A minibinder for a Prevotellaceae replication protein

The target was a replication protein from Prevotellaceae, or possibly one domain of it. Its site combined an exposed strand near the N-terminus with neighboring helices bearing hydrophobic and charged side chains.

Target sequence: MNKANRTLSWLSINSQMINCLKTKTNHKYSRYDAFIWLLESILINGKKNGEQPLISFSASYIKLADEWKWTRQTVQKFIEELISLSLISAKREGNAYTFTLSEEMKSKIILE

Starting binder, 88 residues: SEEELEELLEFAERFLERMRRRPDVRGYAVFWRKKNGEPLVFLGFLLDEEEELSDEEVLALARAFARRHPGVVAVERVLSASRARRRR

Predicted complex (target, then binder):
Amino acid sequence: MNKANRTLSWLSINSQMINCLKTKTNHKYSRYDAFIWLLESILINGKKNGEQPLISFSASYIKLADEWKWTRQTVQKFIEELISLSLISAKREGNAYTFTLSEEMKSKIILE
Amino acid sequence: SEEELEELLEFAERFLERMRRRPDVRGYAVFWRKKNGEPLVFLGFLLDEEEELSDEEVLALARAFARRHPGVVAVERVLSASRARRRR
């Protein structure tokens, strides 16, 4: 393997994220659990496609609600808060959304 | 504040604990910096590498990244997924 092309994928996190995630819900599955689940899904989906720049994950709010045992409305509010804090980006594609990490959340180092 | 930094680092630890159990994650690094009193934590991941990196090599990558961000307070938390899988 050529060491000059090695990279680490980086995530940055800030205190505004923690303040959002600390907000209590009426649900057993916390905002912490949901955000960690979402980050893992985004990183895994990009890996499964075999291309390093494709770090994304697609799902409907209904699918996320089923996964987290939340209402669809609760999912939508949470996702919108994450977007407003520049933690993720979402693009509507038909009945689903494609989620990516915002540029503020990620950085990349290229080894020589 | 220090309380905010501790909360950010606790989240990073929780996330990394989940990720290090995955067979396709090869390395991790954590460091932070302050900007105008606000902490910012960085998490680094090495995925799908054919060649495993040592803890020292992952740390070198994290330090190279930190040098690009003035004011970084270097982090020494480096966990190798390959070491966890090999039972130390």

The binder's first helix lay against the target's helices, its second strand paired with the target's strand, and its second helix reached target Trp10. All structures and binding effects here were computed, and none was measured. Each candidate was compared with the parent, the best design up to that point. Residues belong to the binder unless marked as the target's.

The first candidate combined Arg14→His, Arg22→His and Phe65→Leu, and was predicted to keep about the same affinity. His14, on the first helix, and His22, in the following loop, traded salt bridges with target Asp33 and Glu40 for hydrogen bonds to target Tyr32 and Glu40. Leu65, on the second helix, still touched target Trp10 and Ile109. Neutral polar contacts seemed adequate substitutes, but the parent stayed.

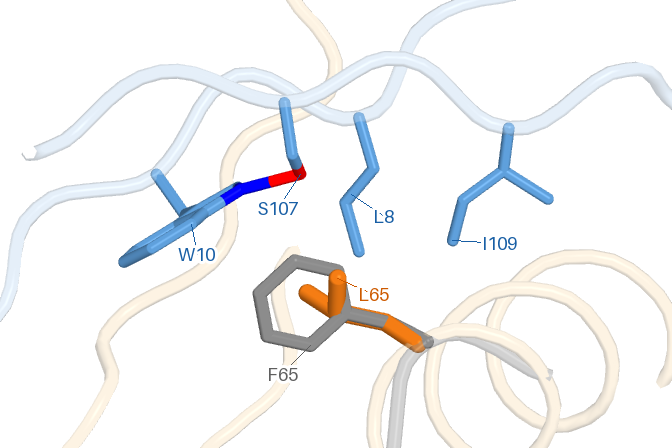
Phe65→Leu near target Trp10 and Ile109, with the old side chain gray, the new one orange and target residues blue. The close-ups each come from a single predicted structure, whose polar contacts are dashed; the text counts only contacts that most of the models share.

For Phe65→Arg alone, calculations indicated that complex formation was favored. The phenylalanine had rested on target Trp10, Ser107 and Ile109, whereas arginine reached target Ile110 and formed a salt bridge with target Glu112. Its long, charged side chain plausibly suited this mix of nonpolar and acidic surface, although contacts also shifted elsewhere. This became the parent.

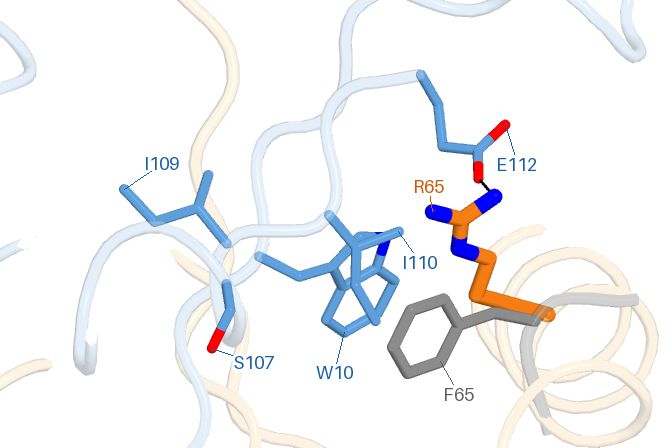
Phe65→Arg with target Trp10, Ile109, Ile110 and Glu112.

With Val41→Arg, predicted binding went down sharply, and no reliable complex emerged. Val41, on the second strand, had hydrogen-bonded backbone to backbone with target Ile13 and packed against its side chain. Valine favors strands, and a long, charged replacement probably fitted this hydrophobic spot poorly. The mutation was dropped.

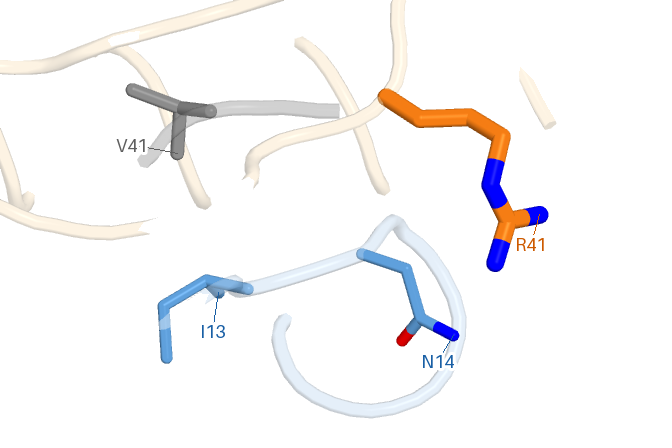
Val41→Arg laid onto the parent's pose, beside target Ile13 and Asn14.

After Glu4→Trp, Arg22→Pro and Ala62→Pro, the computed affinity was much lower, with no trustworthy placement of the binder. Glu4 had hydrogen-bonded to target Ser15, Arg22 had paired with target Glu40, and Ala62 had touched target Trp10. Proline lacks a backbone amide hydrogen and may have disrupted the second helix at position 62, but any of these discarded mutations could have contributed.

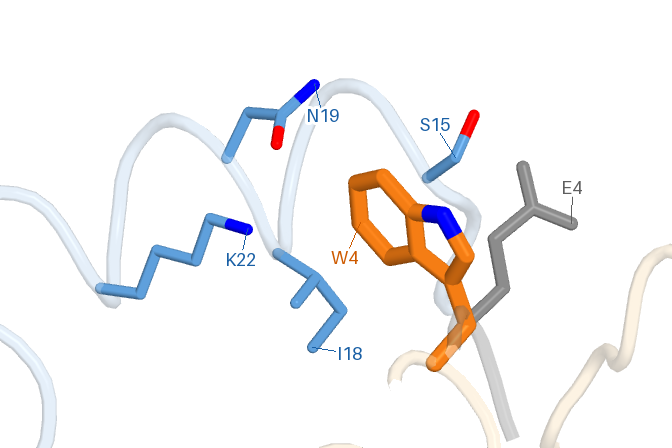
Glu4→Trp near target Ser15, Ile18 and Lys22.

The Phe11→Tyr, Arg14→Gln and Ala62→Val variant was predicted to lose much of its affinity, and its position on the target became uncertain. Phe11, on the first helix, had nestled among target Ile13, Ile18, Leu21, Tyr32, Phe35 and Ile36. Burying a hydroxyl there could be costly, though so could crowding target Trp10 with valine or losing the Arg14 salt bridge. None was kept.

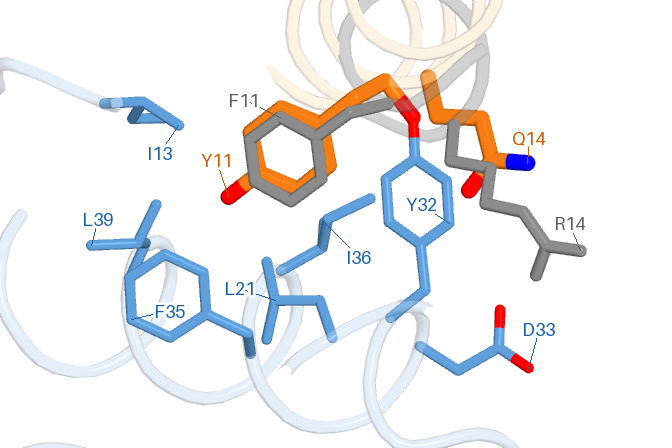
Phe11→Tyr and Arg14→Gln with target Ile13, Leu21, Tyr32, Asp33 and Ile36.

For Val41→Phe, Phe45→Asn and Ala62→Met, modelling indicated that complex formation was strongly disfavored, leaving no dependable pose. Phe45, farther along the second strand, had covered target Ser9, Leu43 and Ile44, a largely nonpolar patch that small, polar asparagine would cover poorly. The other mutations added bulk beside target Ile13 and Trp10, so the cause was unresolved. The parent stood.

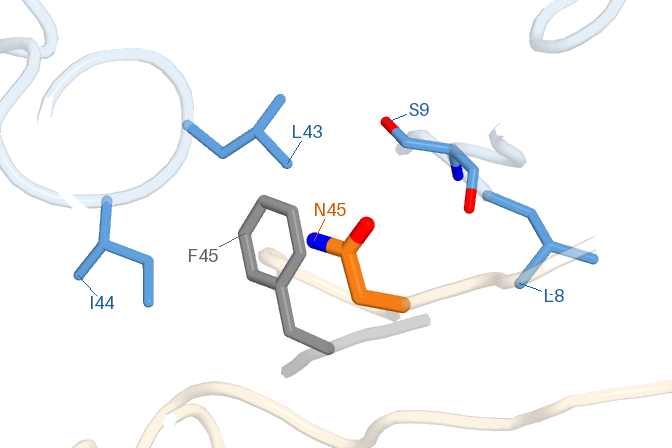
Phe45→Asn near target Ser9, Leu43 and Ile44.

What happened with Glu38→Asn, Phe42→Ser and Arg65→Phe was that predicted binding went down. Position 38 had only grazed target Asn14. Ser42, on the second strand, hydrogen-bonded to target Ser12 but lost the ring's contact with target Ile110, while Phe65 gave up the salt bridge to target Glu112. Reversing the earlier gain at position 65 probably contributed, and the candidate was set aside.

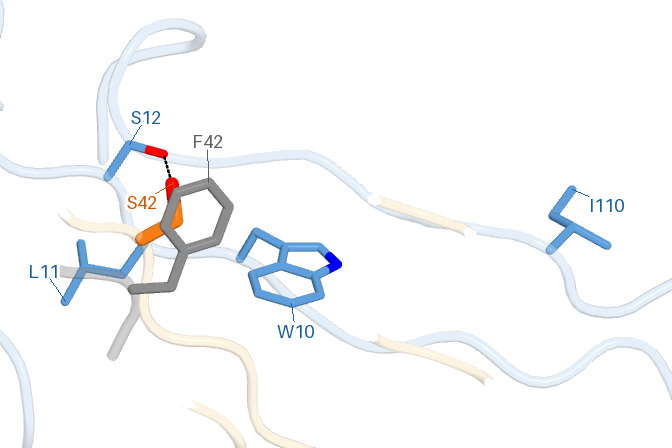
Phe42→Ser with target Trp10, Ser12 and Ile110.

After Leu8→Arg, Phe45→Tyr and Ala62→Gly, the expected affinity was about the same. Arg8, on the first helix, lost leucine's contacts with target Ile13 and Asn14 but hydrogen-bonded to target Ser15, which Glu4 released. Tyr45 covered the same patch as phenylalanine, suggesting that an aromatic ring sufficed, and Gly62 only brushed target Trp10. The parent was unchanged.

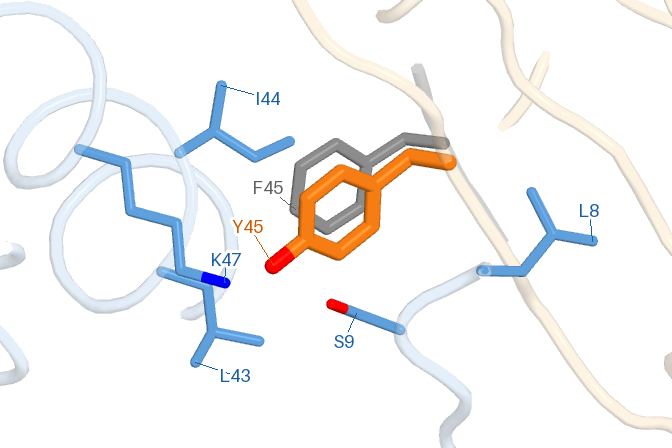
Phe45→Tyr with target Ser9, Leu43 and Ile44.

The candidate carrying Glu7→Asp, Phe45→Trp and Leu53→Phe was predicted to gain affinity. Asp7, on the first helix, preserved the salt bridge to target Lys22. Trp45 kept the old contacts, added target Trp10 and made a backbone hydrogen bond with target Ser9. In the loop after that strand, Phe53 touched target Lys3 as well as Arg6. Broader aromatic coverage was a plausible explanation, though no mutation was isolated. All three entered the parent.

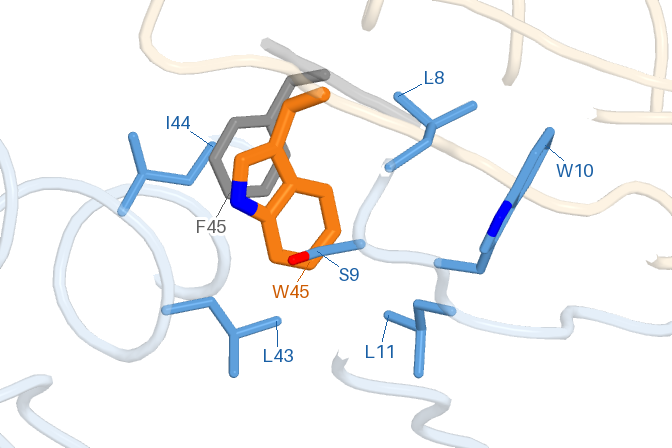
Phe45→Trp with target Ser9, Trp10, Leu43 and Ile44.

For Arg18→Gln, Leu43→Lys and Phe53→Leu, calculations indicated a strongly disfavored complex, with no credible arrangement. Arg18, on the first helix, had lain across target Ile36 and Trp37 and paired with target Glu40. Leu43 had joined backbones with target Leu11 and touched target Ile13, so lysine may have brought charge into hydrophobic surroundings. Position 53 also lost its ring. None was retained.

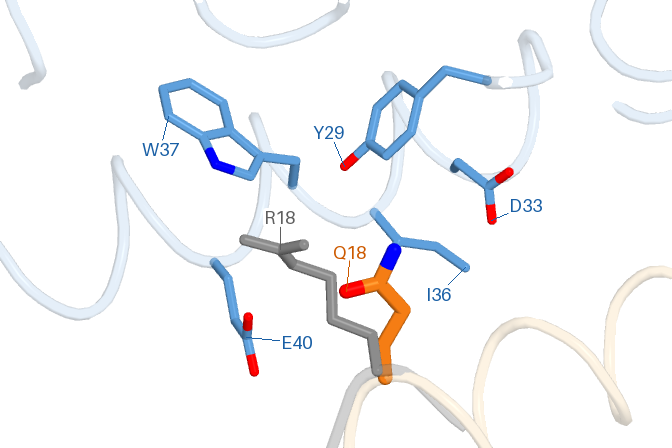
Arg18→Gln near target Ile36, Trp37 and Glu40.

With Phe11→Thr, Pro39→Gly and Leu47→Lys, modelled binding fell steeply, and the binder could not be placed reliably. Threonine was probably too small and polar for the pocket around Phe11. On the second strand, Pro39 had scarcely met target Asn14, while Leu47 had touched target Lys47, which another lysine might repel. The parent was kept.

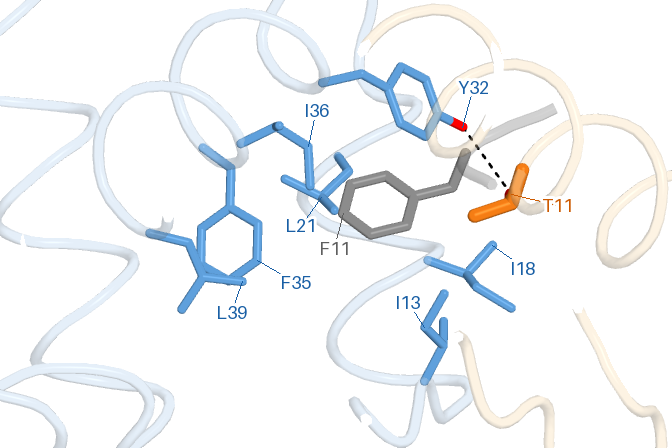
Phe11→Thr among target Ile13, Ile18, Leu21, Tyr32, Phe35 and Ile36.

After Leu8→Gln, Val41→Trp and Phe53→Tyr, the predicted affinity was far lower. The binder shifted, and Trp41 lost both the backbone pairing and the packing with target Ile13. Gln8 lost target Asn14 and Ser15, while Tyr53 gained a hydrogen bond to the backbone of target Thr7. Excess bulk at position 41 was a likely factor in this discarded candidate.

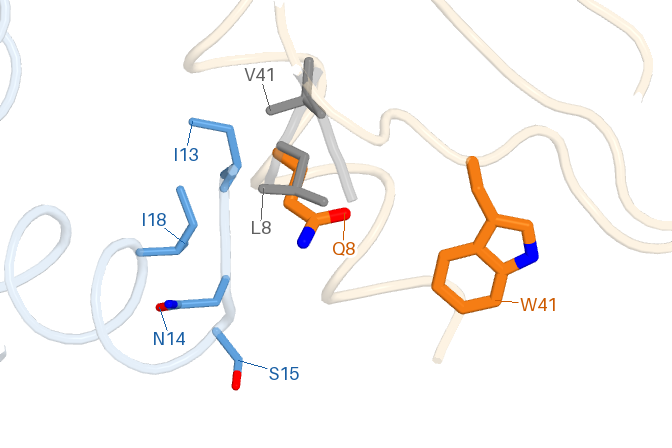
Leu8→Gln and Val41→Trp with target Ile13, Asn14, Ser15 and Ile18.

The Arg14→His, Arg18→Lys and Gly44→Lys variant was expected to roughly keep its affinity. His14 replaced the salt bridge to target Asp33 with a hydrogen bond, and Lys18 left target Glu40 to hydrogen-bond with target Tyr29. Lys44, on the second strand, added packing on target Leu8 and Trp10, but Trp45 lost its backbone bond. Gains and losses may have cancelled, and the parent remained.

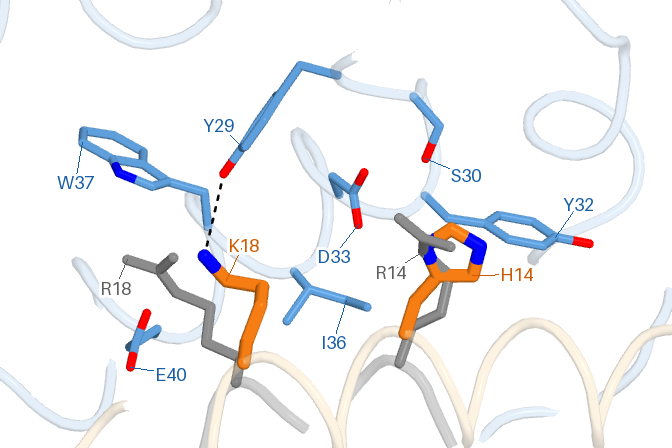
Arg18→Lys and Arg14→His with target Tyr29, Tyr32, Asp33 and Glu40.

For Phe11→His, Arg18→Gln and Arg22→Pro, modelling indicated that association was heavily disfavored, and the resulting pose was doubtful. Histidine offered a smaller, more polar ring to the hydrophobic pocket, while the other mutations removed both arginines that had paired with target Glu40. Either change could have mattered, and nothing was carried forward.

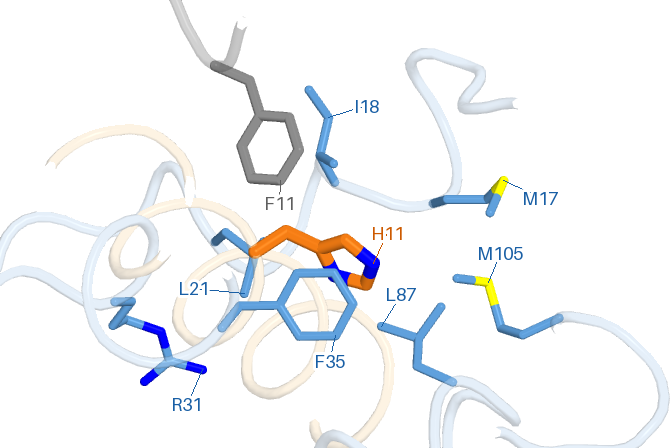
Phe11→His laid onto the parent's pose, with target Met17, Ile18, Leu21 and Phe35.

With Asp7→Ala, Arg18→Ala and Leu40→Asn, predicted binding more or less stayed put. Ala7 lost the salt bridge to target Lys22, Ala18 hardly reached target Ile36 and Glu40, and Asn40, on the second strand, still touched target Asn14. Those salt bridges therefore looked dispensable, suggesting that losing Arg18 alone did not explain the earlier drops with glutamine. The parent stayed.

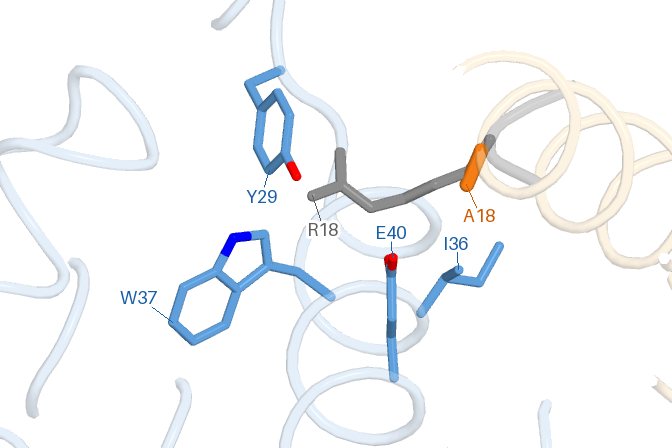
Arg18→Ala near target Ile36, Trp37 and Glu40.

After Glu10→Lys, Leu40→Phe and Val41→Trp, the computed affinity was much lower. Lys10, on the first helix, largely withdrew from target Tyr32, and Phe40 touched target Ser12 instead of Asn14. Trp41 kept the backbone bond to target Ile13 but lost valine's packing against it, hinting that side-chain fit mattered as well as strand pairing. These mutations were left behind.

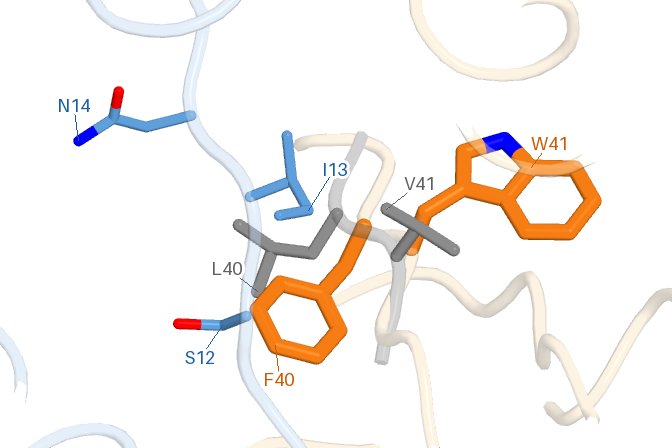
Val41→Trp and Leu40→Phe with target Ser12, Ile13 and Asn14.

The candidate with Leu43→Ala, Glu51→Ala and Arg65→His was predicted to gain affinity. Ala43 kept its backbone bond to target Leu11 but no longer touched target Ile13, and the loop mutation at position 51 removed only marginal contacts. His65 gave up target Glu112 and lay against target Leu8 and Trp10, so that salt bridge was not required. Tyr28, on the first strand, gained a hydrogen bond to the backbone of target Ser9. The contacts did not clearly explain the improvement, but this became the parent.

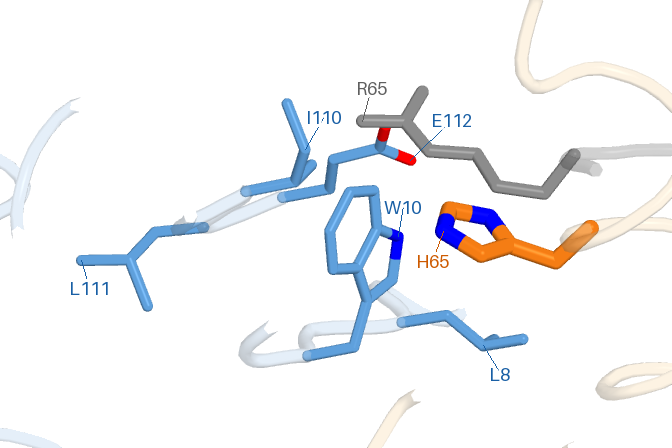
Arg65→His with target Leu8, Trp10 and Glu112.

For Trp32→Asp, Pro39→Lys and Glu57→Asn, calculations indicated that complex formation was greatly disfavored, without a convincing pose. Glu57, on the second helix, had formed a salt bridge with target Lys3, but Trp32 and Pro39 had hardly met the target. Replacing a large first-strand aromatic with aspartate may instead have unsettled the binder's own fold. The parent stood.

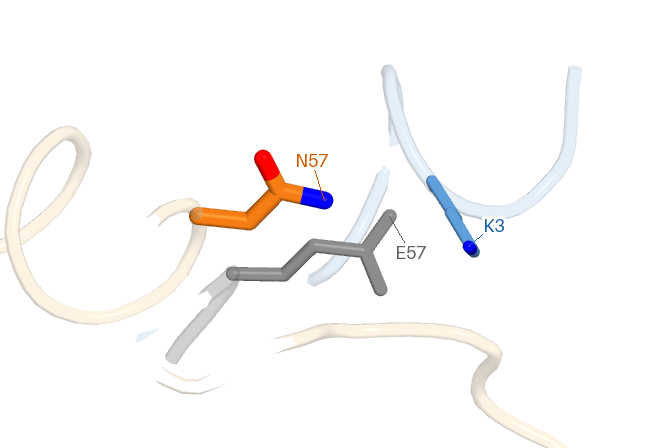
Glu57→Asn laid onto the parent's pose, near target Lys3.

With Phe15→Met, Leu40→Lys and Glu52→Leu, predicted binding dropped a long way. Met15, on the first helix, kept target Ile36 and added target Leu39, but Lys40 lost target Ile13 and Asn14. Leu52, in the loop, exchanged a backbone hydrogen bond with target Lys3 for packing on target Arg6, and the first helix lost contacts with target Lys22 and Tyr32. These scattered losses plausibly outweighed the new packing, and the candidate was dropped.

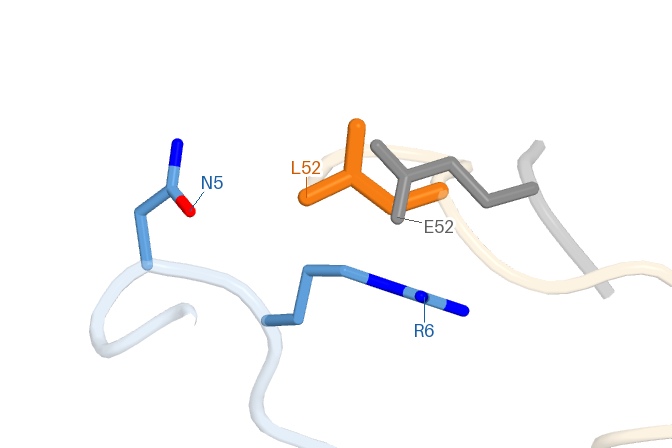
Glu52→Leu with target Asn5 and Arg6, the old binder laid onto the new pose.

The best design overall differed from the start by Glu7→Asp, Leu43→Ala, Phe45→Trp, Glu51→Ala, Leu53→Phe and Phe65→His. It was predicted to bind far better, with a confidently modelled interface.

Final sequence: SEEELEDLLEFAERFLERMRRRPDVRGYAVFWRKKNGEPLVFAGWLLDEEAEFSDEEVLALARAHARRHPGVVAVERVLSASRARRRR

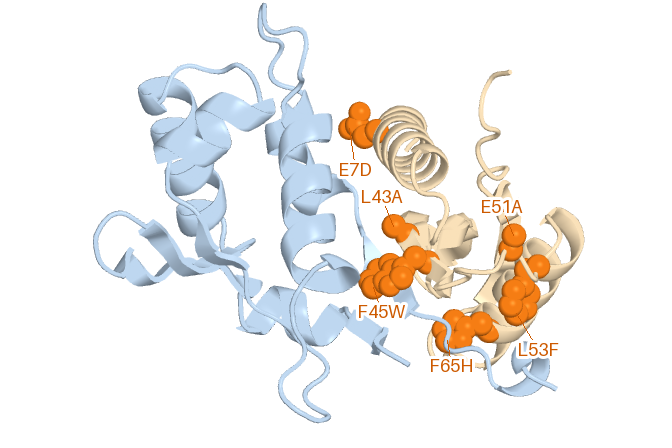
The final complex, with the target pale blue, the binder pale orange and side chains that differ from the start as orange spheres.

The predictions favored a binder that paired its second strand with target Ser9, Leu11 and Ile13 and anchored it with hydrophobic side chains. That meant compact valine at position 41, alanine or leucine at 43, and an aromatic at 45 over target Leu43 and Ile44, with tryptophan in the best design. Phenylalanine at 11 filled the pocket between target Ile13 and the helices, and every candidate replacing it fared far worse, though always alongside other mutations. Phe42 and Phe53 covered target Trp10 and Arg6, respectively, and position 65 did best with arginine or histidine.

The salt bridges from positions 7, 14, 18 and 22 appeared individually replaceable. The clearest thing to avoid was a large or charged side chain at 41. With less certainty, the predictions also argued against polar replacements at 11, asparagine at 45, lysine at 40 or 43, and anything larger than alanine at 62.